# Fitting a nanobody to a cupin domain

The target is a cupin domain-containing protein from Mesoaciditogaceae. Its binding site combines strands and loops with a short helical stretch near the C-terminus.

Target sequence: MSEVGSHENVIPEIIDDGKVARGVEKRVLIGPKNDAPNYIMRHFRIFSGGFTPDHSHPWEHEVYILKGSGTLKTSEGKKAFKAGDYVFVKPDEKHQFINDSKEALEFICVIPKYGQ

Starting nanobody: QVQLQESGGGLVQAGGSLTLSCAVSGLIDSIKVYGWFRQAPGKEREFVAAIYVIVDATYYTDSVKGRFTISRDNAKNTVFLQMNSLKPEDTAVYYCAAQDPSGISVKDYEEFYNYWGQGTQVTVSS

Predicted starting complex, target first:
């Protein structure tokens, strides 16, 4: 059966150890709870000054920026992004999403199911 | 609950080899990543190797690349660390660790591992 929901009704997981990640809310919008067979769709909100881990893993990220702006840090340098941009992170590419702005950053991130 | 038990540590001369084993038991179906960490006397515990369960992708700290191999035997629920060409610098207590699917998976930071063994001593003599 098809589903329509709001990210506002999904309880976020808070990711904020202060050292490796800061000010991150992760919402799994579509995944195991929906019996999704292939992909996991997550909504991220990163507060001002926040960041995701600077790490790598064997799966890719497919990202669309919904609100705000920030910087993608990789081993090849830093790239600014803003609302309306898409971001692709390859498998095993070291990466970090950084909110170096004064406003909240929000994006959709899709990963393969095995990356959940 | 997941339980991890290391074995296979001991004394070995430089240039020698050891295989560490980590027997895994309990509710293991949720485990995403297995890792090996080590702690030398007077130093912080450091990442050695990790293996992602579903895709068997392996990762190593630079100092052990080409010498150490992490692997799994699914039938025996065992994780291995094959250590070849051992050096005195490899002397440490070696810990097996496991990460379930909570939060963000970070393979090389110990803070993201939920389950730990007691450790096994590896001593490499010159």
């Amino acid at each position: 059966m098809s589903e329509v929901g709001s990210h506002e009704n999904v309880i976020p997981e808070i990711i904020d150890d202060g050292k490796v990640a800061r000010g991150v809310e992760k919402r799994v919008l579509i995944g195991p709870k929906n019996d999704a067979p292939n992909y996991i769709m997550r909504h991220f909100r990163i507060f001002s000054g926040g960041f995701t881990p600077d790490h790598s893993h064997p799966w890719e990220h497919e990202v669309y920026i919904l609100k705000g702006s920030g910087t993608l840090k990789t081993s090849e340098g830093k790239k600014a992004f803003k609302a309306g941009d898409y971001v692709f992170v390859k498998p095993d590419e070291k990466h970090q999403f950084i909110n170096d702005s004064k406003e909240a950053l929000e994006f959709i991130c899709v990963i393969p199911k095995y990356g959940q | 609950q997941v339980q991890l038990q290391e074995s296979g540590g001991g004394l070995v001369q430089a240039g020698g080899s050891l295989t560490l084993s980590c027997a895994v038991s309990g509710l293991i179906d949720s485990i995403k990543v297995y890792g090996w960490f080590r702690q030398a006397p007077g130093k912080e515990r450091e990442f050695v190797a990790a293996i992602y369960v579903i895709v068997d992708a392996t990762y190593y700290t630079d100092s052990v690349k080409g010498r150490f191999t992490i692997s799994r035997d699914n039938a025996k629920n065992t994780v291995f660390l094959q250590m070849n060409s051992l050096k005195p610098e490899d002397t440490a207590v070696y810990y097996c660790a496991a990460q379930d699917p909570s939060g963000i998976s970070v393979k090389d930071y110990e803070e993201f591992y939920n389950y730990w063994g007691q450790g096994t001593q590896v001593t490499v003599s010159s």

Numbering runs sequentially along each chain, without an antibody scheme. All structures and binding effects here are computed estimates, not measurements.

Each mutant is compared with the reference, the best design so far. Residues belong to the nanobody unless marked as the target's.

## CDR3 and its neighbouring loops

True or false: is I104S+K107Y+Y109D predicted to strengthen binding? In CDR3, I104 touches target I15 and P53, K107 hydrogen-bonds to target S56, and Y109 rests against target V20.

Result: False; predicted binding gets weaker. No reliable pose emerges, but smaller polar residues at 104 and 109 probably suit these nonpolar partners poorly.

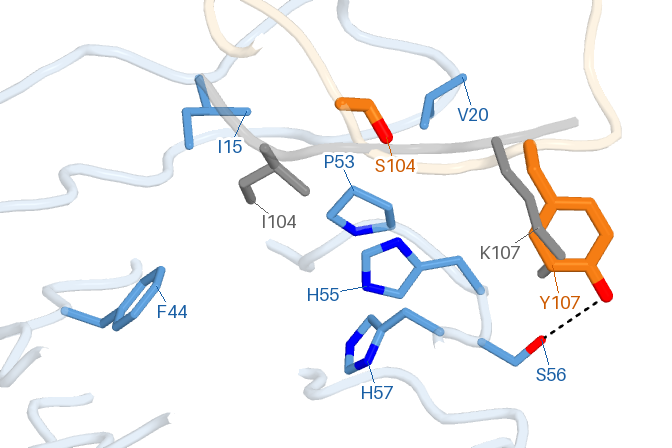
I104S+K107Y near target I15, P53 and S56, with old side chains gray, new ones orange and target residues blue. Each close-up shows one of several predicted models, with close polar atoms joined by dashes; some don't hold up in repeat predictions, and the text doesn't count them.

After K32Q+V106L+K107Q, does binding go down? K32 in CDR1 hydrogen-bonds to the backbone of target G115 and Q116, V106 touches target P53 and H55, and K107 bonds to target S56.

Result: Yes, it goes down in the prediction. The placement is uncertain; shortening both lysines or enlarging the valine could be responsible.

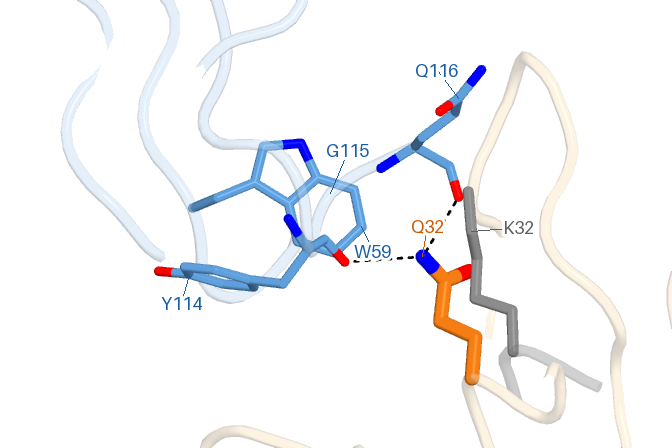
K32Q beside target G115 and Q116.

If I introduce S105T+V106Y+Y109H, does binding drop? The S105 backbone bonds to target H55, V106 meets target P53 and H55, and Y109 covers target V20.

Result: Yes, predicted binding drops. The model cannot settle on a pose, so crowding by tyrosine at 106 is only a guess.

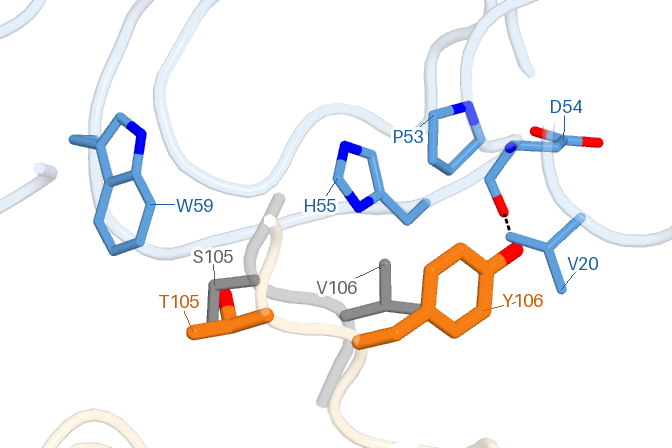
V106Y+S105T near target P53 and H55.

Can you tell me if I104A+K107R+F112L compromises binding? I104 contacts target I15 and P53, K107 bonds to target S56, and F112 leans on target V20.

Result: Yes, modelled binding is compromised. No dependable arrangement appears, perhaps because shrinking 104 and 112 removes hydrophobic surface.

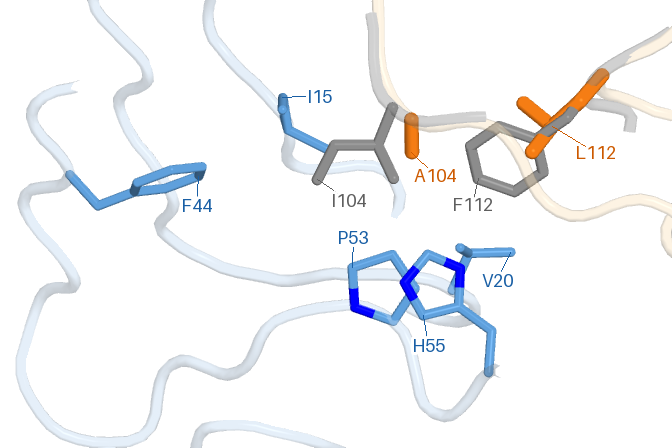
I104A+F112L near target I15, V20 and P53.

## CDR2 and CDR3 together

Is Y52P+Y59E+S102T predicted to bind more strongly? In CDR2, Y52 lies against target P58 and W59, while Y59 touches target P58 and hydrogen-bonds to target D92. S102 grazes target E13.

Result: No, it is predicted to bind more weakly, with no trustworthy pose. Two aromatic rings disappear, and E59 may repel target D92.

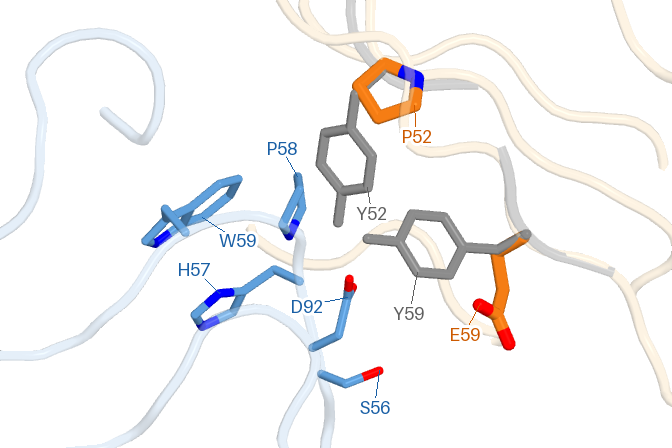
Y59E+Y52P near target P58, W59 and D92, with the mutant overlaid on the reference pose.

Would ordering I54K+I104F+K107R give me a better binder? I54 touches target Y114, I104 meets target I15 and P53, and K107 bonds to target S56.

Result: Yes, a far better predicted binder, which becomes the reference. F104 keeps the old partners and reaches target A21, V24, F44 and T52. K54 and R107 preserve their predecessors' contacts. Y52 gains target H57, while K32 loses its bond to target Q116. Filling a largely hydrophobic pocket with phenylalanine is the likeliest explanation, though no substitution is tested alone.

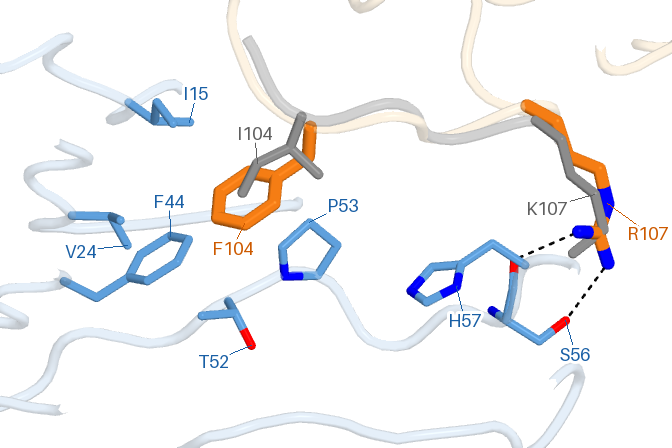
I104F+K107R among target I15, V24, F44, P53 and S56.

## Around target W59 and E13

True or false: is K32L+Y52F+S105P expected to strengthen binding? K32 bonds to the target G115 backbone and touches target Q116. Y52 contacts target H57, P58 and W59, and S105 now also touches target W59.

Result: False; predicted binding gets weaker. L32 loses the hydrogen bond, while F52 and P105 keep their partners. Elsewhere, F104 trades target A21 for H55, Y109 bonds to the target D54 backbone, and Y59 leaves target P58. These shifts suggest a less favorable seating.

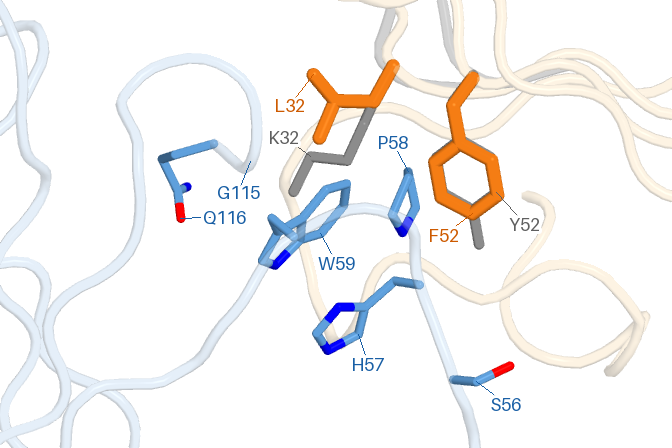
Y52F+K32L near target P58, W59 and Q116.

With K32L+S105P+F112Q, does binding go down? K32 engages target G115 and Q116, S105 touches target W59, and F112 rests on target V20.

Result: No, predicted binding goes up instead, and this becomes the reference. L32 contacts target W59 and G115. P105 keeps target W59 and makes a backbone bond to target H55, P101 gains target Q116, and Q112 only brushes target D17 and V20. Leucine and proline plausibly suit the tryptophan's nonpolar face. The previous mutant shares both, so the difference lies in keeping Y52, adding Q112, or both.

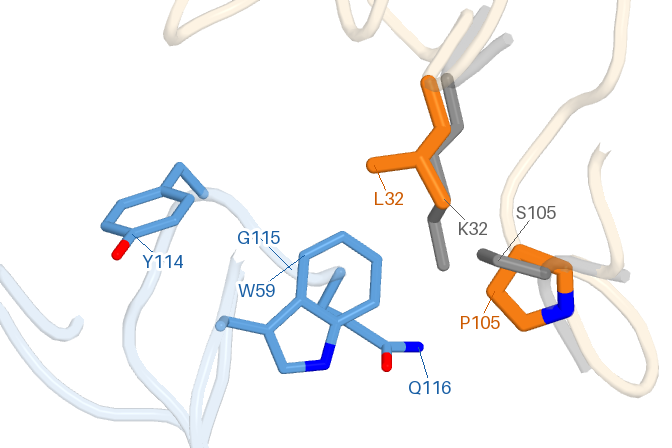
K32L+S105P near target W59 and G115.

If I introduce V33I+S102D+E110P, does binding fall? V33 and E110 have no stable target contact, and S102 skims target E13.

Result: No, predicted binding holds about steady, and the reference stays. I33 and P110 remain out of contact, D102 puts negative charge near target E13, and P105 loses target W59. Any costs appear small or offset.

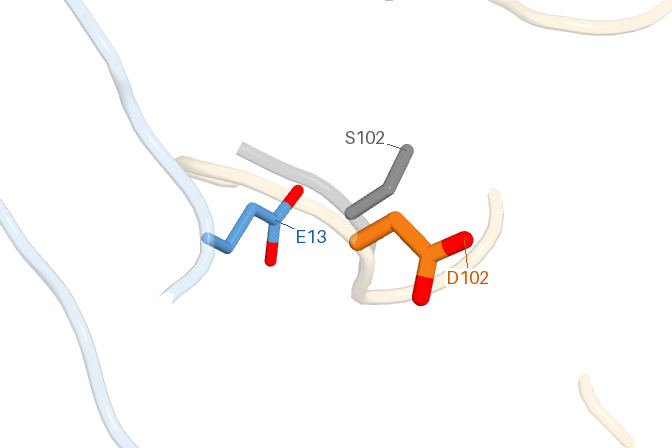
S102D beside target E13.

## Along the target's S56–W59 loop and nearby pocket

Can you tell me whether Y52F+K54G+R107L compromises binding? Y52 touches target H57, P58 and W59, K54 lies against target Y114, and R107 bonds to both the side chain and backbone of target S56.

Result: Yes, predicted binding is severely compromised. F52 keeps its partners, but G54 hardly reaches target Y114 and L107 loses steady contact. Y59 loses packing against target D92, and target H55 gains F104 and P105 but loses V106. Leucine's side chain cannot hydrogen-bond and glycine offers almost no surface, which probably explains much of the loss.

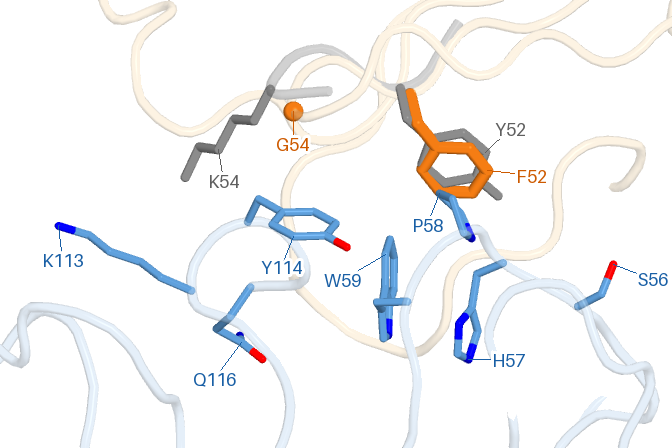
Y52F+K54G near target P58, W59 and Y114.

Is G103A+F104Y+Y109F predicted to bind more strongly? The G103 backbone bonds to target E13 and K26, F104 fills the pocket, and Y109 touches target V20.

Result: No, it is predicted to bind far more weakly, without a credible pose. Alanine may disturb the backbone turn, or the hydroxyl of Y104 may fit the pocket badly.

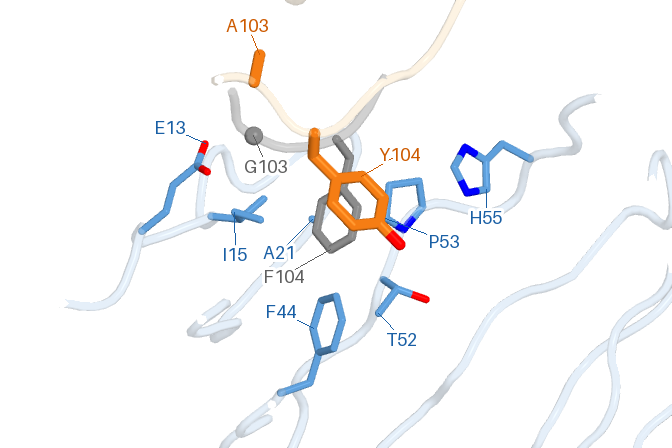
F104Y+G103A near target E13, I15, F44 and P53.

Would ordering Y59L+S102D+F104L give me a better binder? Y59 touches target P58 and bonds to target D92, S102 grazes target E13, and F104 occupies the pocket.

Result: No, a far worse predicted binder, whose position is unresolved. S102D is tolerated in an earlier mutant, so suspicion falls on the leucines: one forfeits a hydrogen bond, and the other offers less pocket-filling bulk.

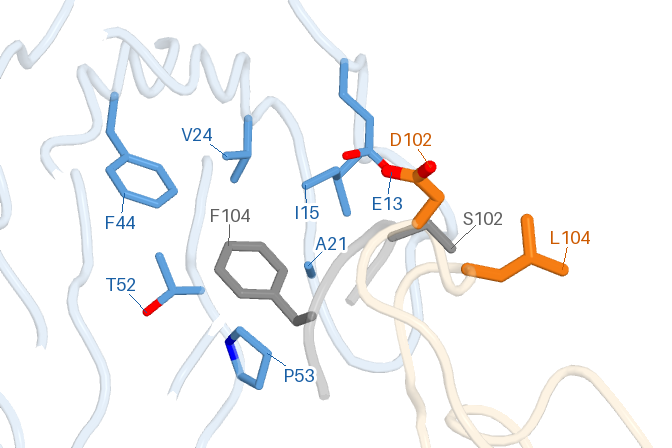
F104L+S102D near target E13, I15 and F44, with the mutant overlaid on the reference pose.

## The target's C-terminus and the interface rim

True or false: is L32W+Y59Q+P101D predicted to strengthen binding? L32 touches target W59 and G115, and Y59 engages target P58 and D92. P101 contacts target Q116, and its backbone bonds to target K26.

Result: False; predicted binding gets much weaker. No convincing complex forms. Excess bulk at 32, a lost ring at 59 and a looser CDR3 are all possible causes.

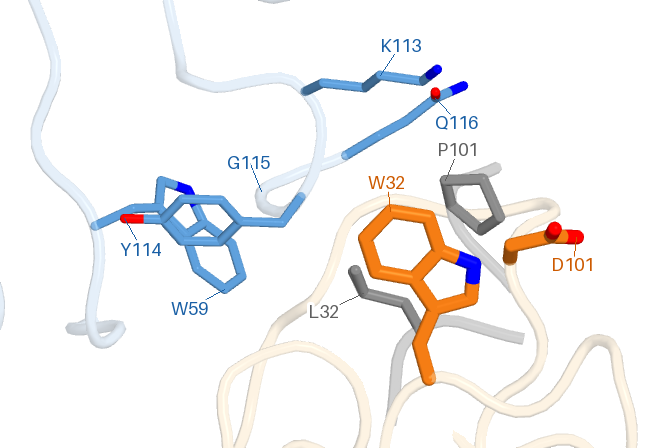
L32W+P101D near target W59, G115 and Q116.

After K54Y+V106N+Q112V, does binding go down? K54 touches target Y114, V106 meets target P53 and H55, and Q112 brushes target D17 and V20.

Result: Yes, it goes down sharply in the model. Y54 retains target Y114, but N106 and V112 make no lasting contact. Losing the valine's nonpolar fit at 106 probably contributes.

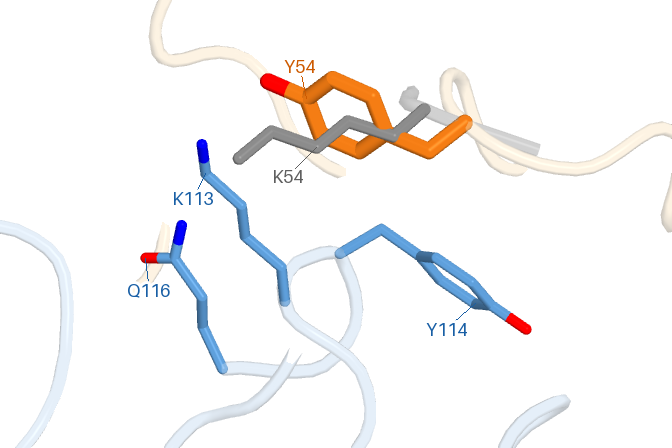
K54Y beside target Y114.

If I introduce Y34M+D56G+S102D, does binding drop? Y34 in CDR1 and D56 in CDR2 have no steady target contact, and S102 skims target E13.

Result: No, predicted binding goes up, and this becomes the reference. M34 and G56 stay out of contact, and D102 again sits near the like charge of target E13. K54 gains a bond to the target Q116 backbone, while V106 loses target H55. The substituted residues' contacts do not explain the gain; subtle loop reshaping might.

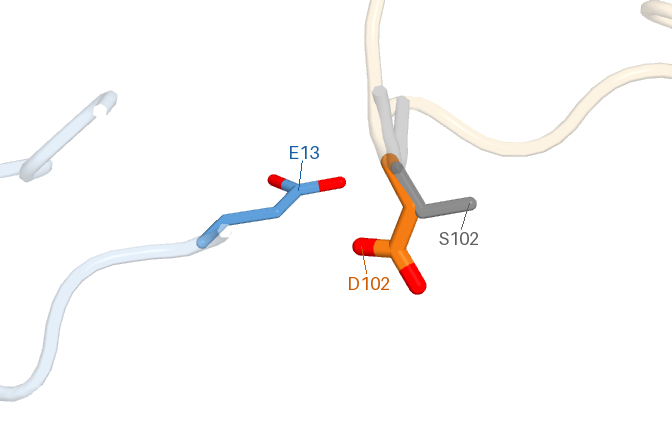
S102D next to target E13.

## What this target wants

The best design carries K32L+Y34M+I54K+D56G+S102D+I104F+S105P+K107R+F112Q. It is predicted to bind far better than the starting nanobody, with a confidently modelled interface.

Final nanobody: QVQLQESGGGLVQAGGSLTLSCAVSGLIDSILVMGWFRQAPGKEREFVAAIYVKVGATYYTDSVKGRFTISRDNAKNTVFLQMNSLKPEDTAVYYCAAQDPDGFPVRDYEEQYNYWGQGTQVTVSS

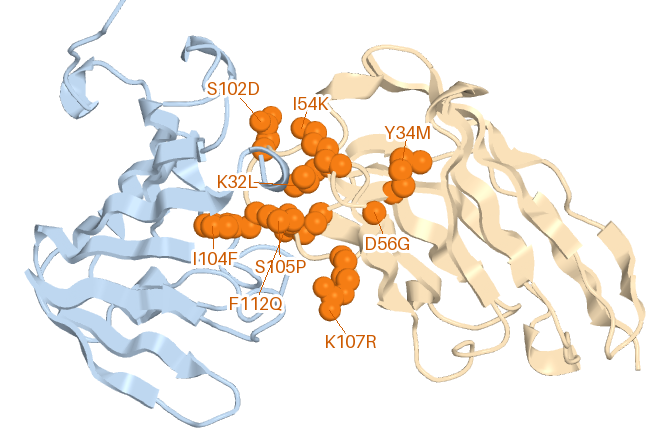
The final complex, with the target pale blue, the nanobody pale orange and side chains that differ from the start as orange spheres.

Because substitutions come in groups, each preference is an inference. In CDR3, the predictions favor phenylalanine at 104 for the pocket around target I15, V24, F44 and P53. Around it they favor P101 and G103 for backbone bonds, P105 against target W59, a compact hydrophobe at 106, a long hydrogen-bond donor at 107 for target S56, and Y109 over target V20.

In the other loops, they favor tyrosines at 52 and 59 along target P58, W59 and D92, leucine at 32 beside target W59, and lysine at 54 reaching target Y114 and Q116. Positions 102 and 112 accept polar residues.

The predictions argue against shrinking or hydroxylating residue 104, replacing either CDR2 tyrosine, putting a bulky or polar residue at 106, and removing the hydrogen-bond donor at 107.